# Substitutions in a minibinder against a ClbS/DfsB family protein

The target was a ClbS/DfsB family four-helix bundle protein from Chloroflexota.

Target sequence: MMNKFELLGEMTKANDEMEMFLAALTEAEMADPGPGGDWSAKDTLAHITAWMKLAAGWLEKTINGEPVTRYQPGYELTGDEAADEAIMDRLNDHIFETYKDMPAAAIIAEYRQACEELTTVVATMIEEDLLEPGRMAWYPDQPVWLNIAGNSFWHIRDHLAAFQESTALTD

Starting binder: RSFSEIDFSDEDDRKEFALRLLERLAAGPDAQPRRQQRRALAFIGDVLKDADDEARDFFDEVLERFEAR

The predicted pose of the binder on its target:
């Protein structure tokens, strides 16, 4: 069973793993598009960053007693699995278009800021609010630490595995 | 030391993290809403409850200024 400091520990470990990966790349290598026009490392980092910022925002609004609408207007989930998958694909495309022209250094700075913001808000939350199911109206019936994991260390590690497979010269 | 290097399983690292948050709150006008600042101070106070006198006095000073606002 997860506890708050174990949750924070997994978050910081994954952030450090990403930092080690980024330290091995030049700015040009980060911006280099994948085969067939796939996301560059920079595009993927921007994607991870955007989701961490969303998660931090949901938690911050909750702390401040503000209503949480999970996604911006035009991306509301309907409850239909196929339609919702298409909506999330559009949101991810929107995030990509938003950040595609930002320099790698700017994206790295945004990533570091998002990591600090999410870690800080989680650290300051009451442990029962992280671990007990149904404490967040916007994430019903589930403990919110699962949402945090999905937008932080699970998300980071999934993309790191994909990066490292595509650059397999260094393993 | 960056936040990604904090070992939250280690009591001294938690105190270091709490002190960094406290210094940020002490540094000047905070853009964060008051309720969020209160949550941060509650966390900091809990982590620093058994810290040395200097750390506890610093916490009390920052808390006093927060409550006066």
């Amino acid at each position: 069973m997860m506890n708050k400091f174990e949750l924070l520990g997994e978050m910081t470990k994954a952030n450090d793993e990403m930092e080690m990966f980024l330290a091995a790349l030049t700015e040009a290598e980060m911006a280099d598009p994948g085969p067939g026009g796939d996301w560059s490392a920079k595009d993927t980092l921007a994607h991870i960053t955007a989701w961490m910022k969303l998660a931090a925002g949901w938690l911050e609004k909750t702390i401040n007693g503000e209503p949480v609408t999970r996604y911006q207007p035009g991306y509301e989930l309907t409850g239909d699995e196929a339609a919702d998958e298409a909506i999330m694909d559009r949101l991810n495309d929107h995030i990509f278009e938003t950040y595609k022209d930002m320099p790698a250094a700017a994206i790295i700075a945004e990533y570091r800021q998002a990591c600090e913001e999410l870690t800080t808000v989680v650290a300051t939350m009451i442990e029962e609010d992280l671990l007990e199911p149904g404490r967040m109206a916007w994430y019903p019936d589930q403990p919110v630490w699962l949402n945090i994991a999905g937008n932080s260390f699970w998300h980071i590690r999934d993309h790191l595995a994909a990066f490292q497979e595509s650059t397999a010269l260094t393993d | 030391r960056s936040f990604s290097e904090i070992d939250f399983s280690d009591e001294d690292d938690r105190k270091e993290f709490a002190l960094r948050l406290l210094e940020r709150l002490a540094a000047g006008p905070d853009a964060q809403p008051r309720r969020q600042q209160r949550r941060a101070l509650a966390f900091i106070g809990d982590v620093l409850k058994d810290a040395d006198d200097e750390a506890r006095d610093f916490f009390d000073e920052v808390l006093e200024r927060f409550e006066a606002r």

All structures and changes in binding were computed, and none was checked by experiment.

## Helices 1 and 2 and their connecting loop

The first binder variant, with valine in place of Phe17 and phenylalanine in place of Arg35, gave a large predicted loss. Phe17, in helix 1, had rested on the target's Ala123. Arg35, in helix 2, had hydrogen-bonded to the backbone of the target's Ile63, which a phenylalanine side chain cannot do. No reliable pose emerged, and either substitution could have been responsible.

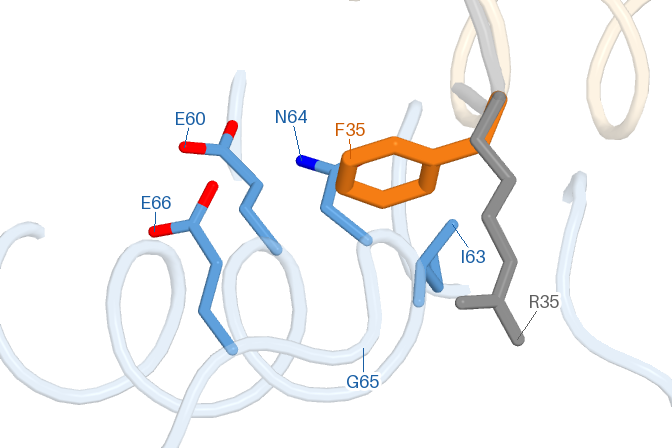
Phenylalanine (new, orange) in place of Arg35 (old, gray), overlaid on the earlier pose near target Ile63 and Asn64 (blue). Dashes in these pictures mark polar contacts in a single prediction; only those that persist from model to model count as bonds in the text.

With leucine in place of Gln36 in helix 2, predicted affinity fell sharply. The glutamine had lain against the target's Glu60 and Ile63 and hydrogen-bonded to its Asn64. Leucine has similar bulk but no amide, and the complex could no longer be modelled convincingly, suggesting that this site needed polar bonding.

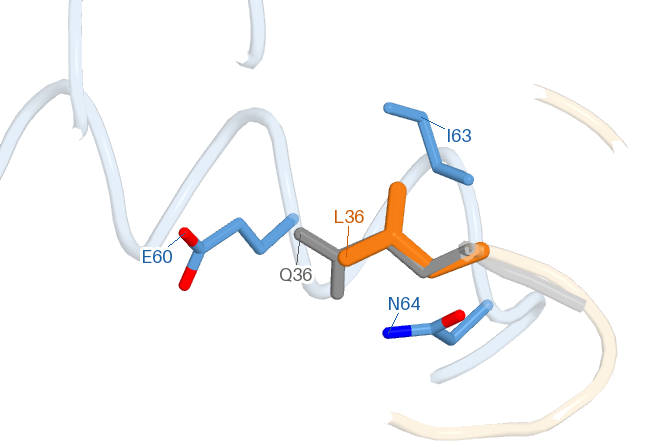
Leucine in place of Gln36, overlaid on the earlier pose near target Glu60, Ile63 and Asn64.

Lysine in place of Arg24, together with threonine in place of Ala55, produced a predicted gain, and this variant became the current lead. Lys24, in helix 1, preserved the salt bridge to the target's Glu116, while position 55, in helix 3, had no lasting target contact with either residue. The contacts did not explain the gain.

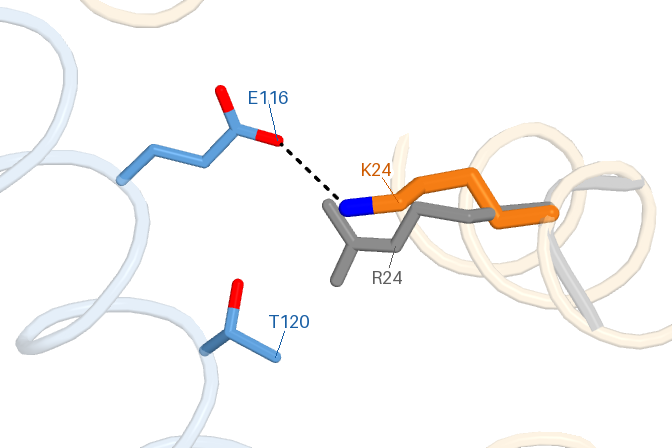
Lysine in place of Arg24, beside target Glu116 and Thr120.

Predicted affinity rose with lysine in place of Gln32, which was carried forward. This loop position had lacked a steady partner, but lysine formed a salt bridge with the target's Glu60, and binder Gln36 gained a hydrogen bond to the same carboxylate. Pairing that acidic group probably supplied the benefit.

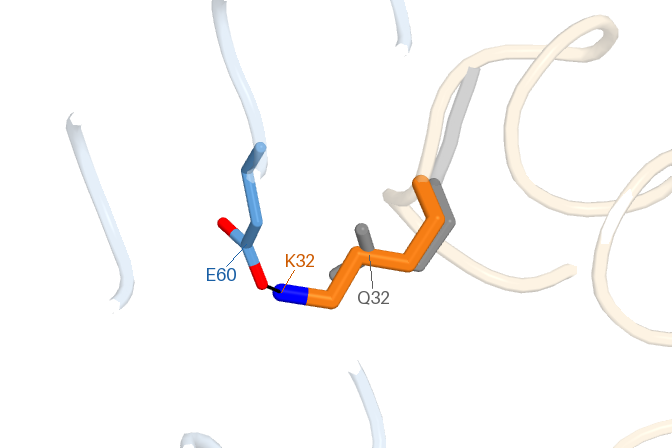
Lysine in place of Gln32, beside target Glu60.

## Phe3 and the helix surfaces

A variant with lysine in place of Phe3 and threonine in place of Lys32 was a much poorer predicted binder. In the N-terminal loop, Phe3 had covered the target's Glu116 and Thr119, whereas lysine lay against its Asp16. The short, neutral Thr32 lost the salt bridge to target Glu60, and Gln36 lost its hydrogen bond there too. Both ends of the interface changed, so the cost could not be apportioned.

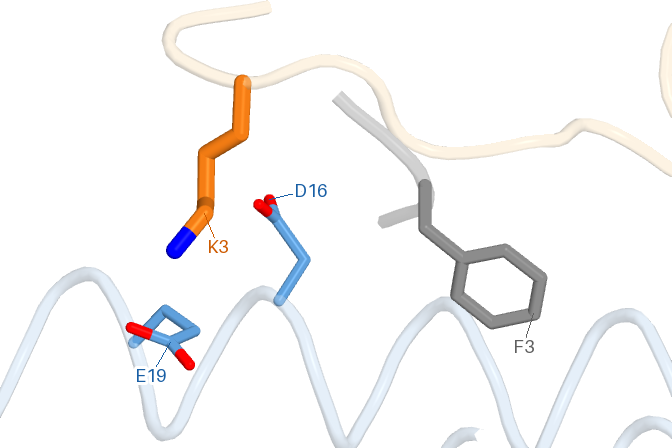
Lysine in place of Phe3, with the old binder overlaid on the new pose near target Asp16 and Glu19.

The predicted effect of leucine in place of both Phe17 and Ala40 was strongly negative. In the current lead, Phe17 sat on the target's Thr120 and Ala123, and Ala40, in helix 2, only grazed its Thr124. The variant had no dependable pose. Losing the broad ring or crowding position 40 might each account for that.

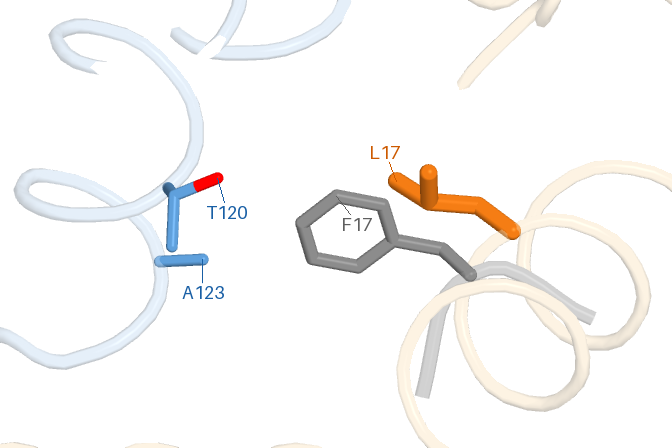
Leucine in place of Phe17, beside target Thr120 and Ala123.

Combining lysine in place of Phe3 with alanine in place of Gln36 brought a steep predicted loss and left the binding mode uncertain. This pair removed both the ring lying on target Thr119 and the amide bonded to target Glu60 and Asn64.

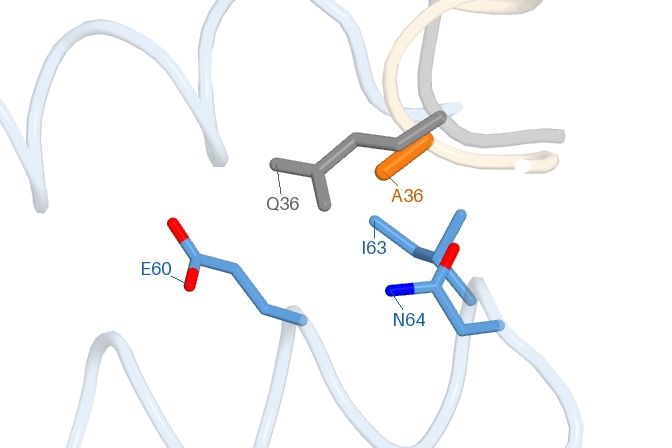
Alanine in place of Gln36, beside target Glu60, Ile63 and Asn64.

With histidine in place of Lys32 and serine in place of Ala40, predicted affinity fell far below that of the current lead. Histidine, shorter and mostly uncharged, traded the salt bridge with target Glu60 for a hydrogen bond to target Glu117, and Gln36 again lost its bond to Glu60. Serine, like alanine, merely brushed target Thr124, so position 32 was the likelier cause.

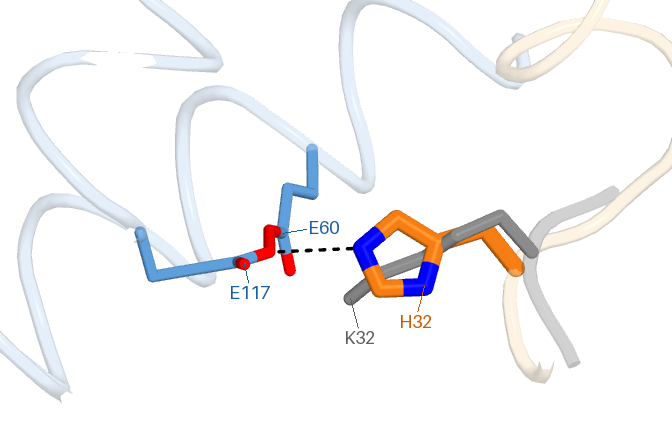
Histidine in place of Lys32, beside target Glu60 and Glu117.

Restoring alanine in place of Thr55 had a negative predicted effect, and threonine stayed. Neither residue engaged the target, although binder Phe43 lost contact with target Phe5. Thr55 may therefore have contributed to the earlier paired gain, by an indirect route that remained unclear.

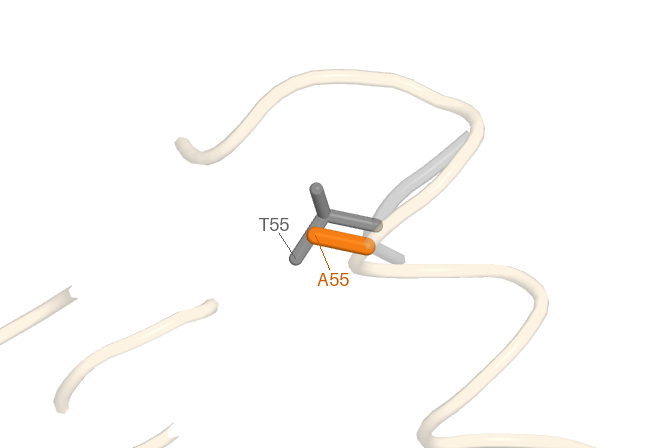
Alanine in place of Thr55, with no target residue close enough to draw.

## Phe8, helix 1 and Arg39

Asparagine in place of Phe8, with alanine in place of Lys24, caused a large predicted loss. The loop residue Phe8 had nestled among the target's Phe5, Leu8, Thr12 and Thr119, a largely nonpolar patch ill suited to a small amide. Alanine also removed the charge paired with target Glu116, and no credible pose remained to distinguish the effects.

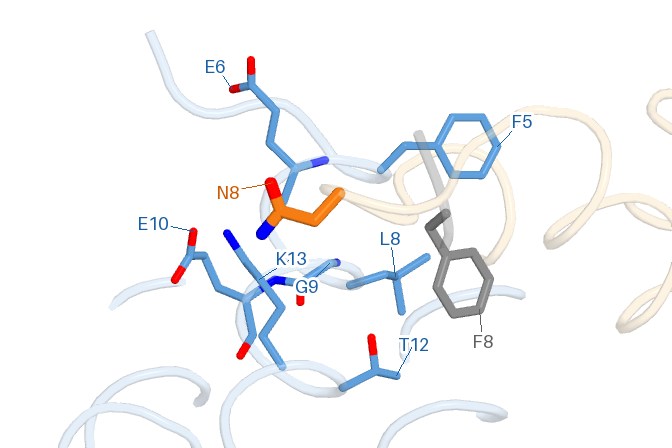
Asparagine in place of Phe8, overlaid on the earlier pose near target Phe5, Leu8 and Thr12.

Predicted affinity also fell heavily with leucine in place of Phe17 and lysine in place of Arg39, and the binder could not be placed reliably. Arg39, in helix 2, had leaned on the target's Thr124 and Ile126. Every variant lacking Phe17 had fared badly, hinting that its ring mattered, though each carried a second substitution.

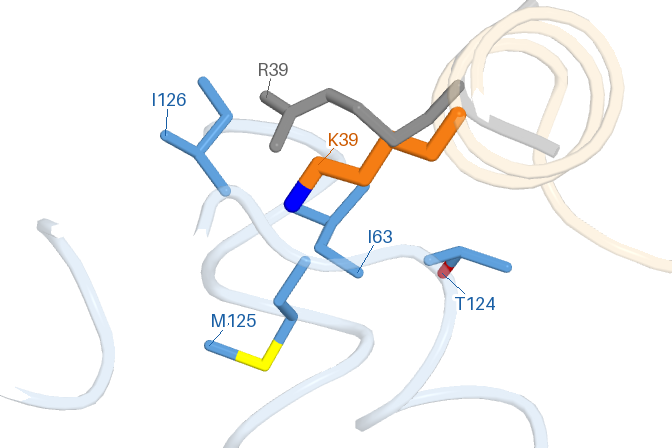
Lysine in place of Arg39, overlaid on the earlier pose near target Thr124 and Ile126.

Isoleucine in place of Arg39 left predicted affinity essentially unchanged and was not adopted. The side chain moved from the target's Thr124 and Ile126 to its Ile63. Nonpolar contact apparently sufficed here without a positive charge.

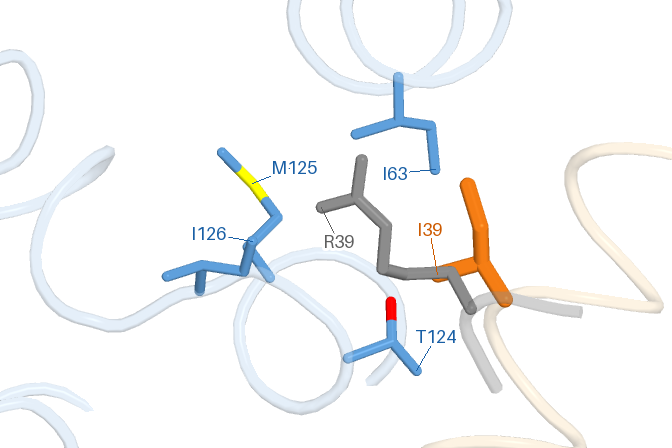
Isoleucine in place of Arg39, beside target Ile63, Thr124 and Ile126.

## The N-terminal loop and the charged contacts

Arginine in place of Ser2 made a better predicted binder, which became the current lead. Serine had no steady partner, whereas the long arginine reached the target's Glu19 and formed a salt bridge. That pairing seemed to outweigh the like charges now close together: binder Arg2 with target Arg112, and binder Glu5 with target Asp16.

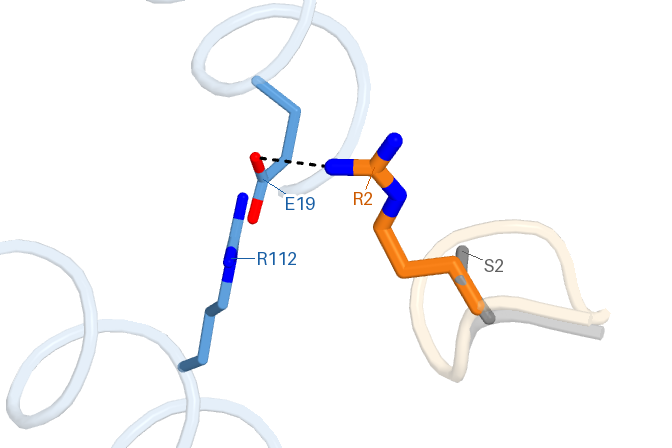
Arginine in place of Ser2, beside target Glu19 and Arg112.

Glutamate in place of Gln36 had a strongly negative predicted effect. It still hydrogen-bonded to the target's Asn64, but put a negative charge beside target Glu60, and Lys32 lost its salt bridge there. Repulsion was the probable cause, and a new bridge from binder Arg34 to target Glu66 did not compensate.

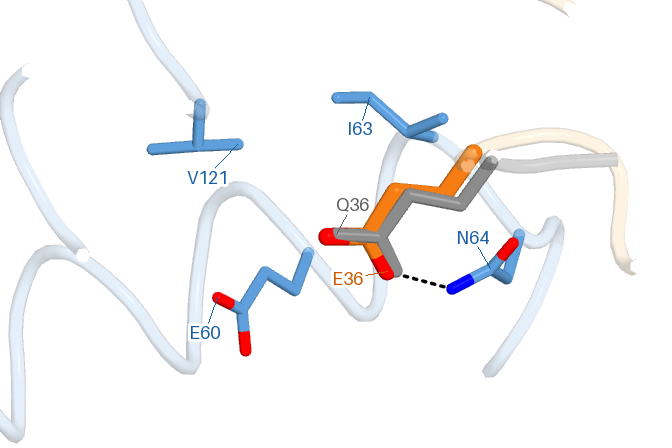
Glutamate in place of Gln36, beside target Glu60, Ile63 and Asn64.

Leucine in place of Phe3, with phenylalanine in place of Leu41, made little predicted difference, so neither was kept. Leu3 maintained contact with the target's Glu116 and Thr119 and reached its Thr12 and Cys115, although binder Ser4 lost a hydrogen bond to target Asp16. Position 41, in helix 2, remained outside the interface. An aliphatic side chain thus appeared adequate at position 3.

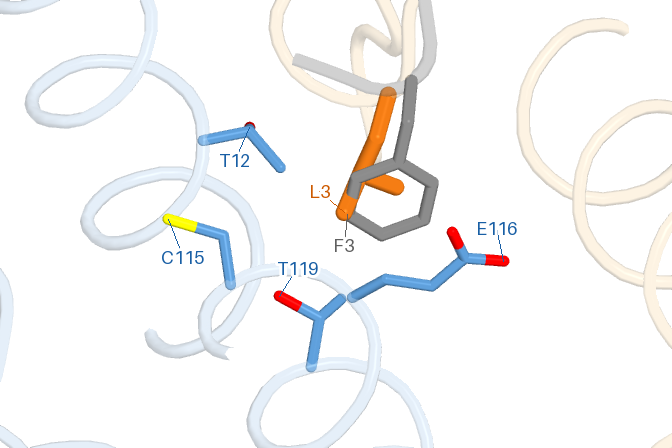
Leucine in place of Phe3, beside target Thr12, Cys115, Glu116 and Thr119.

A large predicted loss followed from leucine in place of Lys24. The salt bridge to target Glu116 vanished and the binder shifted, breaking the Arg2 bridge to target Glu19 and lifting Phe17 off target Thr120. The charge at position 24 probably held helix 1 in register.

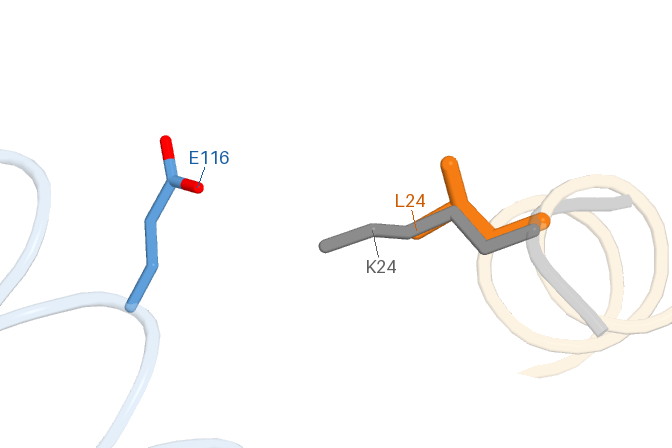
Leucine in place of Lys24, beside target Glu116.

With aspartate in place of Ala42 and alanine in place of Arg65, predicted affinity rose, and both entered the current lead. These positions, in helices 2 and 3, had no persistent target contact before or after. Both substitutions made the binder more negative, but the contacts offered no explanation, and neither was tested alone.

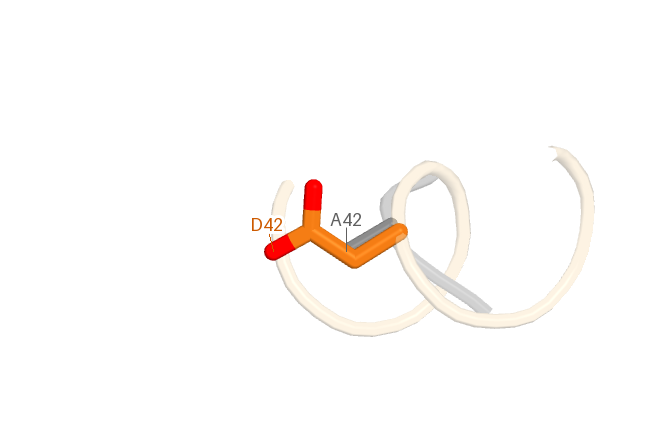
Aspartate in place of Ala42, with no target residue close enough to draw.

The predicted effect of tryptophan in place of Phe8 was about neutral, and phenylalanine was retained. The larger ring met the same target residues, Phe5, Leu8, Gly9, Thr12 and Thr119, while binder Ile6 lost its backbone hydrogen bond to Thr12. The patch seemed to accept extra bulk without rewarding it.

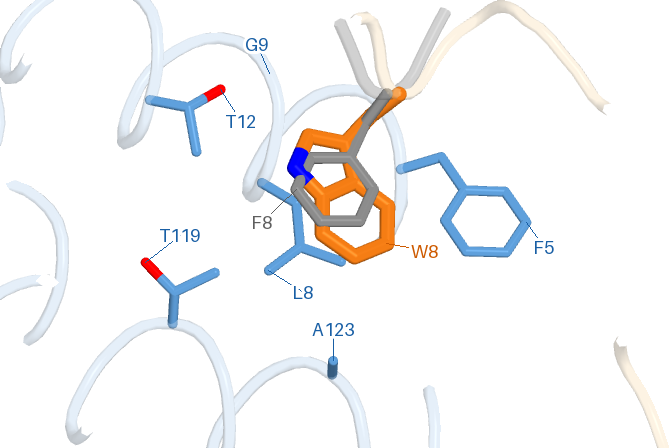
Tryptophan in place of Phe8, beside target Phe5, Leu8, Gly9, Thr12 and Thr119.

## The interface as a whole

The best design carried Arg2, Lys24, Lys32, Asp42, Thr55 and Ala65. It was a far better predicted binder than the starting design, with a confidently modelled interface.

Final binder: RRFSEIDFSDEDDRKEFALRLLEKLAAGPDAKPRRQQRRALDFIGDVLKDADDETRDFFDEVLEAFEAR

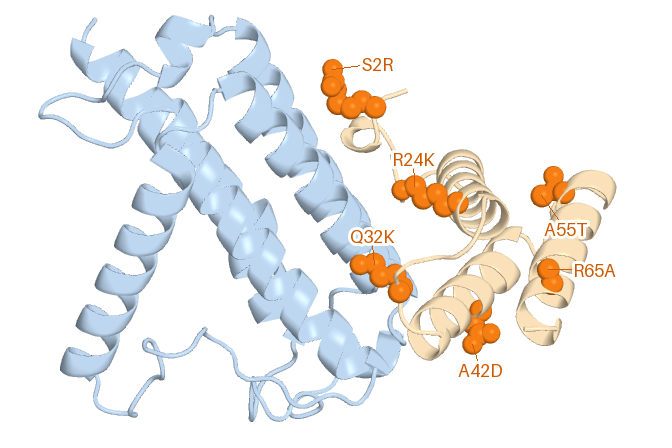
The final complex, with the target pale blue, the binder pale orange and the side chains that differ from the start as orange spheres.

The predictions favored long, positive side chains facing the target's glutamates: binder Arg2 at Glu19, Lys24 at Glu116 and Lys32 at Glu60. At binder position 36 they favored glutamine, whose neutral amide bonded to both Glu60 and Asn64 of the target.

Nonpolar contacts carried much of the rest. Binder position 8 suited an aromatic ring against target Phe5 and Leu8, and position 3 accepted phenylalanine or leucine over target Thr119. Phe17 and Arg35 appeared worth keeping, on evidence from paired substitutions only, whereas position 39 tolerated isoleucine. Away from the target, Thr55 and the Asp42 and Ala65 pair were favored for unclear reasons.

The clearest things to avoid, by these predictions, were removing the positive charge at binder position 24 or 32 and putting an acidic or purely hydrophobic side chain at position 36.